Engineer: The target is an Actinomycetota peptide-methionine (R)-S-oxide reductase, an enzyme that repairs oxidized methionine.
Its sequence: MNTTTSGVYRCRACNADLFRSDAKFDSHCGWPSFYQPSDRDNVILREDRGLGTIRTEVLCGTCGSHLGHVFDDAPQTPTGDRYCINSVSLMLDGQD
The starting nanobody, numbered sequentially rather than by an antibody scheme: QVQLVESGGGLAQAGGSLRLSCAASGRTSSIYIDAWFRQPPGKEREFVAAGIRSSGNTYYADSVKGRFTISRDNAKNTVYLQMNSLKPEDTAVYYCAASTRRHTLLEKDMNYWGQGTQVTVSS

Predicted complex (target, then binder):
């Protein structure tokens, strides 16, 4: 995906506004990473005990689609958070 | 203050059903999320189900999806957990919980808790 401009990342399933490109950063995890959603209420957090570990799952606040996970391990960012989001769950506004 | 009181627990056979109730009283207008958690014997408390009051959206742990249903009766200020196709591993103390926050189903973010009701499922 060519993303040389600022934009809005939307839920692929329901087109809800989820993340902004200016909150995107390189975390070297292989997935798009954001330090915050566009609005705190645009996502829902829940506990995920899958694979024998405890993680915090991020869901689309509108449709409930699984987006990825959030970690509090990014102190270099303004929020200290790392939303590690599956790129197949997102759509950059203006892309077909 | 919000007070939550569970009822409807007890002994069930595998394959059977139970319906738990959680009656809420007090300043319940501030609640956005109703939830159920459970604590199996010797294990940590775990998420079971939640409902978002404003949207009606529901969320379930994978282990109960398709078998359990959360619902709410607004007139009675009561939340239910319908538990079908019960298994011995569903044996636990079940807790209802409520949150005044809209964006999180995390246990640590729940503001109010019931006392718990025992569910025991025999094989």
């Amino acid at each position: 995906m060519n993303t040389t401009t600022s934009g809005v990342y939307r839920c692929r399933a329901c087109n809800a506004d989820l993340f902004r490109s200016d909150a995107k950063f390189d975390s070297h995890c292989g997935w798009p990473s954001f330090y915050q959603p566009s609005d705190r209420d645009n996502v829902i957090l829940r506990e995920d005990r899958g694979l024998g570990t405890i993680r915090t799952e991020v869901l689309c606040g509108t449709c409930g689609s699984h987006l990825g996970h959030v970690f509090d391990d990014a102190p270099q960012t303004p929020t200290g958070d790392r939303y590690c989001i599956n790129s197949v769950s997102l759509m950059l506004d203006g892309q077909d | 203050q919000v007070q939550l009181v569970e009822s409807g627990g007890g002994l069930a056979q595998a394959g059977g059903s139970l319906r738990l109730s959680c009656a809420a009283s007090g300043r319940t207008s501030s609640i956005y999320i109703d939830a159920w958690f459970r604590q199996p014997p010797g294990k940590e408390r775990e998420f079971v189900a939640a409902g978002i009051r404003s949207s009606g959206n529901t969320y379930y742990a994978d282990s109960v999806k398709g078998r359990f249903t959360i619902s709410r009766d607004n007139a009675k200020n009561t939340v239910y957990l319908q538990m079908n196709s019960l298994k011995p591993e569903d044996t636990a103390v079940y807790y209802c919980a409520a949150s005044t926050r809209r964006h999180t189903l995390l246990e640590k973010d729940m503001n109010y808790w019931g006392q718990g009701t025992q569910v025991t499922v025999s094989s």
Where is the site?

Analyst: It spans the target's helical Arg40 and Asp41, strand residues Val43 to Glu47, Thr56, Leu59 and Cys60, and the loop from Gly61 to Gly64. All structures and outcomes here are computed predictions, not measurements.

The binder's CDR3 pairs backbone to backbone with target Leu45 through His103 and Leu105, while Leu106 lies across target Leu45, Arg46, Glu47 and Thr56. In CDR2, Asn57 and Tyr59 reach the loop and neighboring strands. This design is the first baseline.

Engineer: What does p.Asn57Phe + p.Arg101Ala + p.Thr104Leu do?

Analyst: It is predicted to be deleterious. Binder Asn57 gives up its hydrogen bond to the target's Thr62 backbone, whereas Arg101 and Thr104 have little contact to lose. The mutant has no reliable placement, and no swap can be singled out.

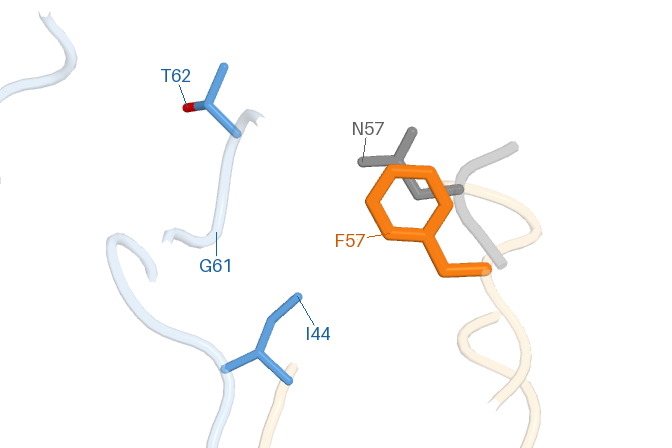
Position 57 with p.Asn57Phe near target Ile44, Gly61 and Thr62, showing the old side chain gray, the new orange and target residues blue. In every panel, a dashed line is a polar contact in that particular model; the discussion ignores those that don't recur across predictions.

Engineer: And p.Tyr59Thr + p.His103Trp + p.Leu105Asn?

Analyst: This is expected to hurt, leaving the docking uncertain. Binder Tyr59 and Leu105 both cover target Ile44, which smaller, polar replacements probably do poorly. Tryptophan also displaces the histidine that hydrogen-bonds to target Arg40.

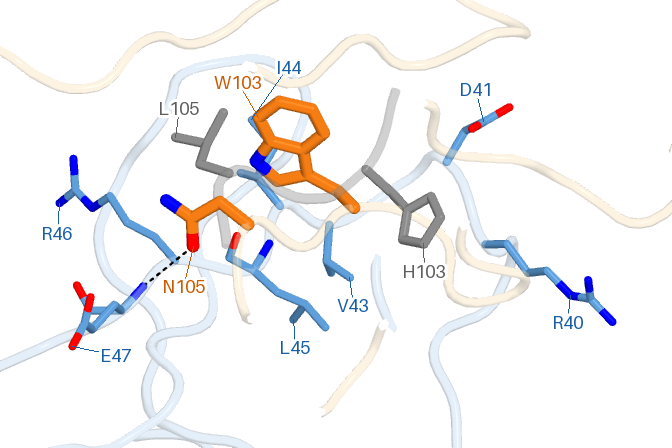
The swaps p.His103Trp + p.Leu105Asn beside target Arg40, Asp41, Ile44 and Leu45.

Engineer: What about p.Asn57Ser + p.His103Trp + p.Leu105Glu?

Analyst: The combination is predicted to be deleterious. Glutamate would put a charge where binder Leu105 meets the target's nonpolar Ile44. With no dependable structure, the tryptophan or serine could equally be responsible.

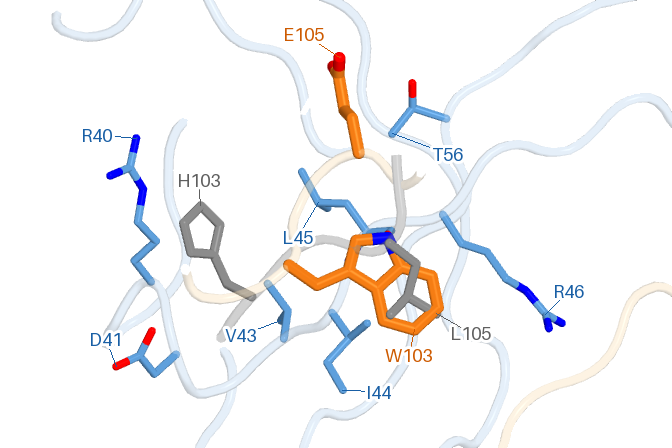
The swaps p.His103Trp + p.Leu105Glu overlaid on the baseline pose, near target Arg40, Ile44 and Leu45.

Engineer: How does p.Asn57Leu + p.Leu106Glu fare?

Analyst: It is expected to hurt, and its position is unresolved. Binder Leu106 rests against the target strand carrying Glu47, so glutamate may sacrifice packing and add repulsion. Asn57's hydrogen bond goes too.

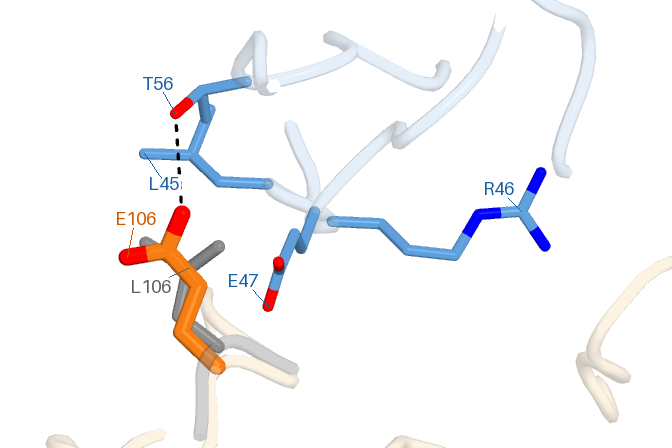
The swap p.Leu106Glu against target Leu45, Arg46, Glu47 and Thr56.

Engineer: And p.Arg102Phe + p.Leu106Val?

Analyst: That pair is predicted to be deleterious, with no trustworthy complex. Phenylalanine cannot keep binder Arg102's salt bridge to target Asp41, and valine has less reach than leucine along the strand. Either might matter.

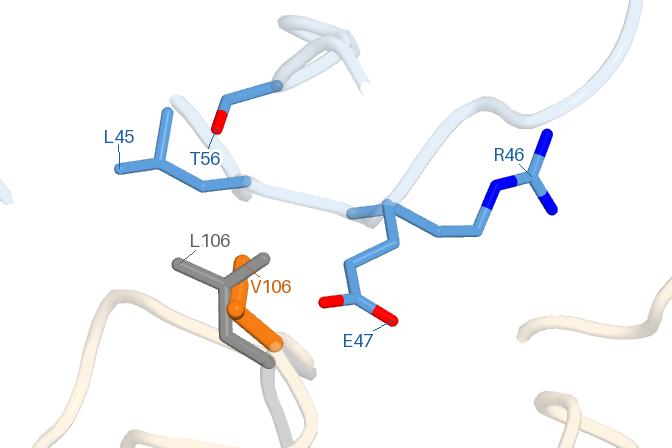
Position 106 with p.Leu106Val, facing target Leu45, Arg46, Glu47 and Thr56.

Engineer: What comes of p.Ser29Asp + p.Asn57Leu?

Analyst: This mutant is predicted to be beneficial and becomes the baseline. Binder Leu57 trades the hydrogen bond at target Thr62 for nonpolar contact with Cys63. Position 29, in CDR1, makes no steady contact either way, so leucine is the likelier contributor, though it is not isolated. That also casts suspicion on Glu106 in the earlier Leu57 mutant.

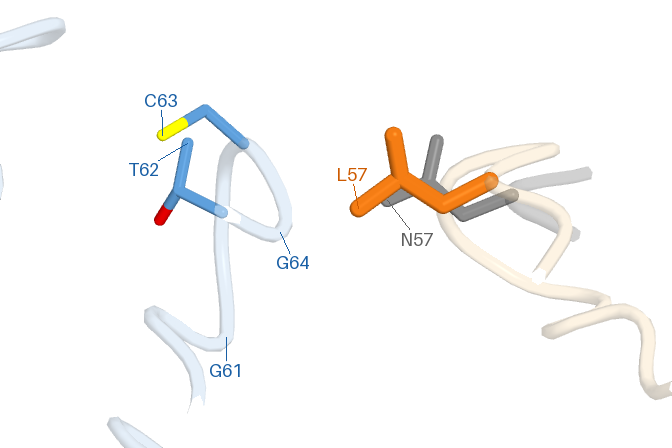
The swap p.Asn57Leu at the target loop from Gly61 to Gly64.

Engineer: From there, p.Leu57Tyr + p.Tyr59Arg + p.Leu105Ile?

Analyst: It is expected to hurt badly, and no clear binding mode emerges. The swaps disturb binder Leu57 on target Cys63, Tyr59 on the target's Ile44, Leu59 and Gly64, and Leu105 on Ile44 and Arg46. The new arginine might also repel target Arg46.

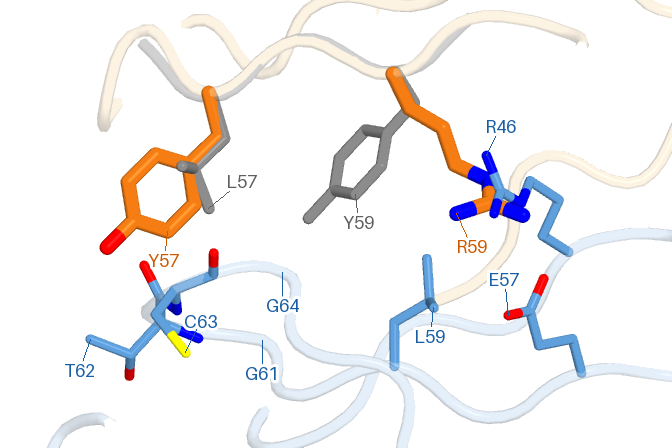
The swaps p.Leu57Tyr + p.Tyr59Arg overlaid on the baseline pose, near target Arg46, Leu59 and Cys63.

Engineer: What about p.Leu57Val + p.Thr104Asn?

Analyst: These are predicted to be strongly deleterious, leaving the arrangement in doubt. Valine may be too short to reach target Cys63. Binder Thr104 only grazes target Leu45, but it sits between the backbone-pairing residues, so asparagine could alter their geometry.

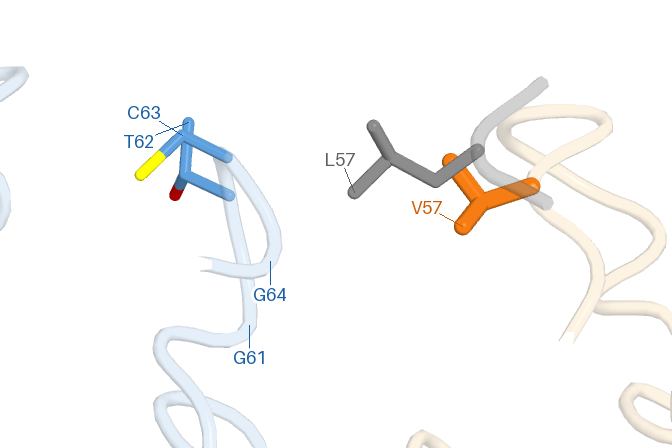
The swap p.Leu57Val beside target Gly61, Thr62, Cys63 and Gly64.

Engineer: And p.Leu57Ile + p.Tyr59Asp?

Analyst: The pair is expected to hurt. Binder Ile57 touches target Thr62 instead of Cys63. Asp59 forms a salt bridge with target Arg46 but abandons tyrosine's contacts with the target's Ile44, Leu59 and Gly64. An exposed charge pair may not repay that lost packing.

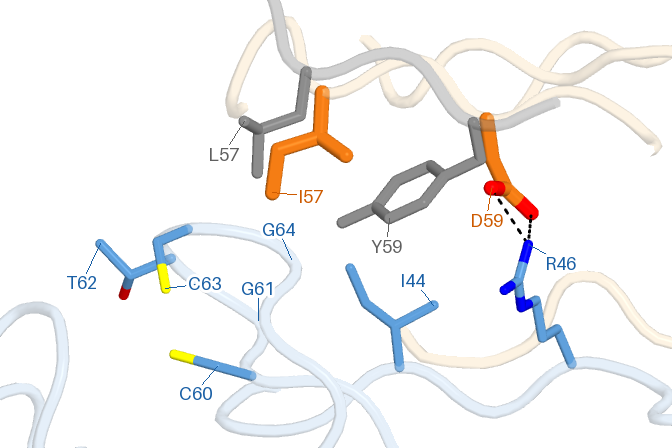
The swaps p.Leu57Ile + p.Tyr59Asp with target Ile44, Arg46, Thr62 and Cys63.

Engineer: How about p.Leu57Gly + p.Leu106Phe?

Analyst: This is predicted to be highly deleterious. Glycine has no side chain to offer target Cys63, and a rigid ring may fit poorly against target Arg46, Glu47 and Thr56. Both are guesses, since the mutant cannot be placed reliably.

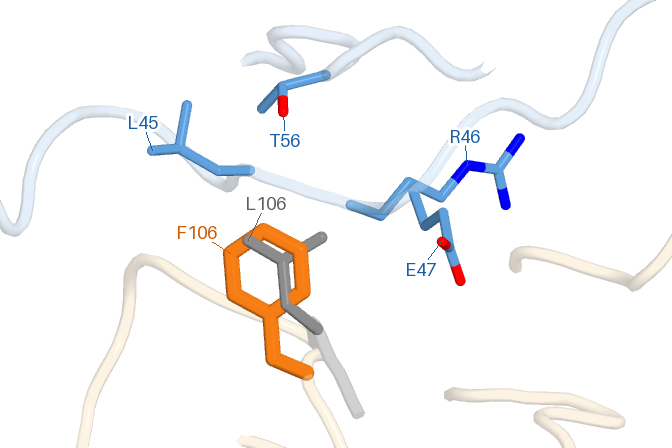
The swap p.Leu106Phe near target Leu45, Arg46, Glu47 and Thr56.

Engineer: What does p.Arg102Tyr + p.Leu106Met do?

Analyst: It is expected to hurt considerably, with uncertain docking. Binder Arg102 lies against target Asp41, and tyrosine removes the complementary charge. Methionine keeps position 106 nonpolar but changes its shape. Their effects cannot be separated.

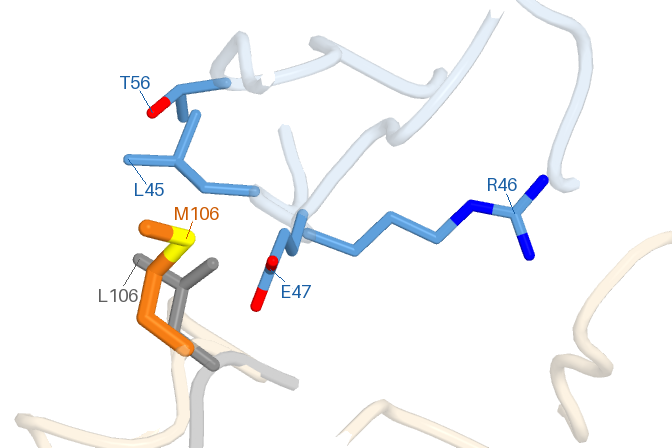
Position 106 with p.Leu106Met, alongside target Leu45, Arg46, Glu47 and Thr56.

Engineer: And p.Ser55Asn + p.His103Met + p.Thr104Ser?

Analyst: Together they are predicted to be strongly beneficial, and all carry into the new baseline. Binder Asn55 hydrogen-bonds to the target's Gly61 backbone, where serine had no steady contact. Met103 keeps the backbone pairing with target Leu45 but leans on Asp41 and Ile44 rather than Arg40, plausibly because its flexible, nonpolar chain suits that surface. Ser104 still just brushes target Leu45. The gain comes despite binder Leu57 leaving Cys63 and Arg101 nearing the like-charged target Arg40.

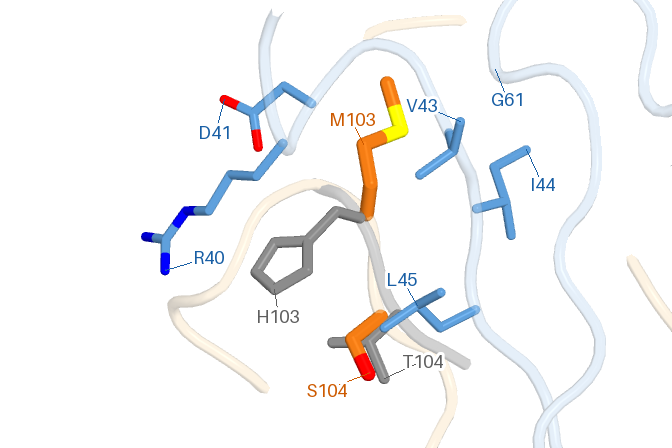
The swaps p.His103Met + p.Thr104Ser near target Arg40, Asp41, Ile44 and Leu45.

Engineer: What about p.Leu57Val + p.Arg101Lys + p.Ser104Asp?

Analyst: They are expected to hurt severely, and no convincing complex results. Lysine retains the positive charge near target Arg40, while binder Leu57 and Ser104 touch the target only lightly. The contacts do not explain so large a loss.

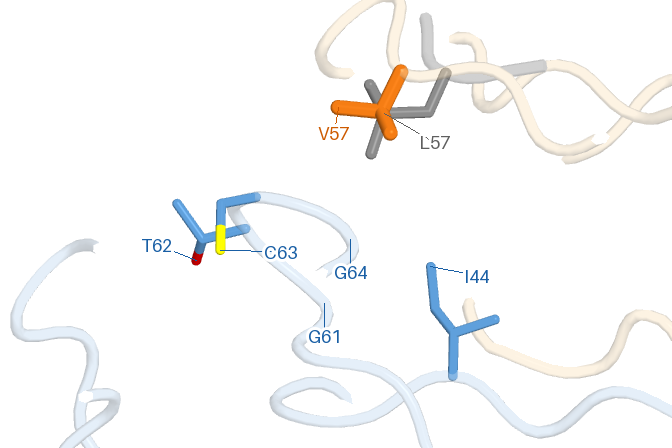
The swap p.Leu57Val with target Ile44 and Gly61 to Gly64.

Engineer: And p.Leu57Ala + p.Leu106Pro?

Analyst: This mutant is predicted to be very deleterious, with an unsettled position. Proline replaces leucine's packing on target Leu45, Arg46 and Thr56, and may distort the backbone next to binder Leu105. Alanine also trims an already light contact.

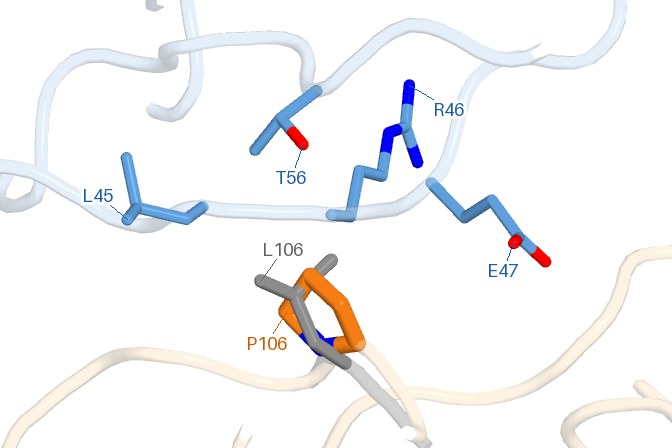
The swap p.Leu106Pro facing target Leu45, Arg46, Glu47 and Thr56.

Engineer: How does p.Tyr59Trp + p.Arg102Gly + p.Ser104His fare?

Analyst: It is expected to hurt a great deal. Binder Trp59 reaches target Gly64 but leaves Ile44, and Gly102 nearly loses touch with Asp41. His104 gains hydrogen bonds to target Arg40, while Met103 switches its backbone bonding from target Leu45 to Asp41. The new bonds apparently cannot replace the original pairing and packing.

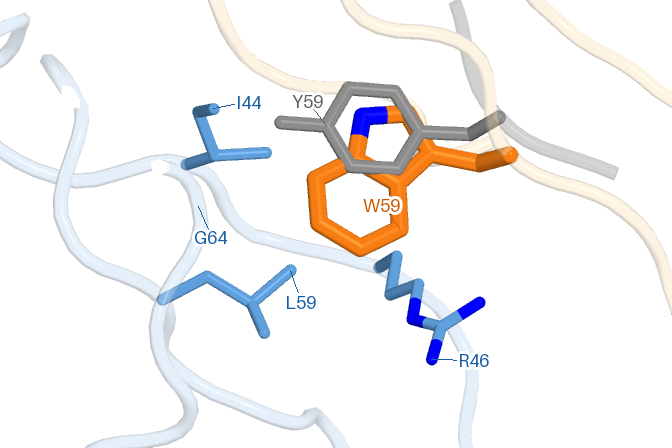
The swap p.Tyr59Trp among target Ile44, Arg46, Leu59 and Gly64.

Engineer: What about p.Tyr32Lys + p.Tyr59Leu?

Analyst: The pair is predicted to be beneficial and joins the baseline. In CDR1, Lys32 forms a salt bridge with target Asp41, where tyrosine had no steady contact. The binder's Leu59 gives up target Arg46 but still covers the target's Ile44 and Leu59, so an aromatic ring seems unnecessary. Binder Leu57 regains Cys63, while Arg102 leaves Asp41 and replaces Arg101 near target Arg40. Neither swap is isolated.

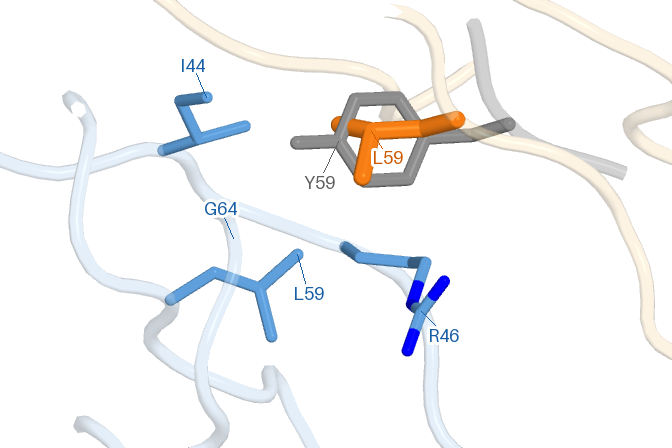
The swap p.Tyr59Leu beside target Ile44, Arg46, Leu59 and Gly64.

Engineer: And p.Ser104Tyr + p.Leu106Val?

Analyst: They are expected to hurt greatly. Binder Tyr104 now presses on target Leu45, and Val106 keeps leucine's contacts with Arg46 and Glu47, but Lys32 loses its salt bridge to target Asp41. An indirect shift may outweigh the added packing.

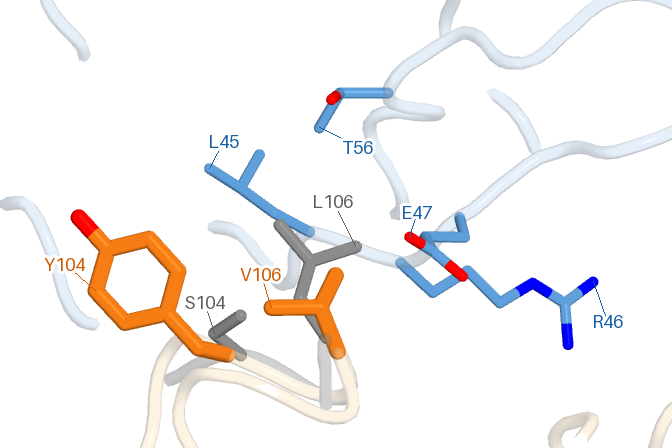
The swaps p.Ser104Tyr + p.Leu106Val against target Leu45, Arg46, Glu47 and Thr56.

Engineer: Which design comes out best?

Analyst: The one carrying p.Ser29Asp + p.Tyr32Lys + p.Ser55Asn + p.Asn57Leu + p.Tyr59Leu + p.His103Met + p.Thr104Ser. It is predicted to be far better than the start, with a confidently modelled interface.
Its sequence: QVQLVESGGGLAQAGGSLRLSCAASGRTDSIKIDAWFRQPPGKEREFVAAGIRSNGLTLYADSVKGRFTISRDNAKNTVYLQMNSLKPEDTAVYYCAASTRRMSLLEKDMNYWGQGTQVTVSS

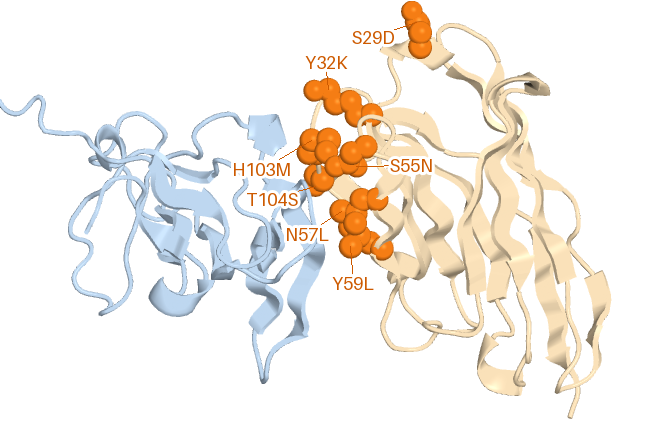
The final complex, target pale blue and binder pale orange, with side chains that differ from the start as orange spheres.

Engineer: So what does this target want?

Analyst: The predictions favor backbone pairing with target Leu45 through binder positions 103 and 105, and nonpolar cover for target Ile44 from Ile52, Leu59, Met103 and Leu105. They favor leucine at binder position 57 by target Cys63 and at 106 along Arg46 and Glu47. At the edges, they favor binder Lys32 opposite target Asp41, and Asn55 bonding to the Gly61 backbone.

They disfavor mutants with charges at binder positions 59, 105 or 106, side chains larger than threonine at 104, or replacements for Arg102 or Leu106. Because the swaps always come in combination, these preferences are inferences, and real binding remains unknown.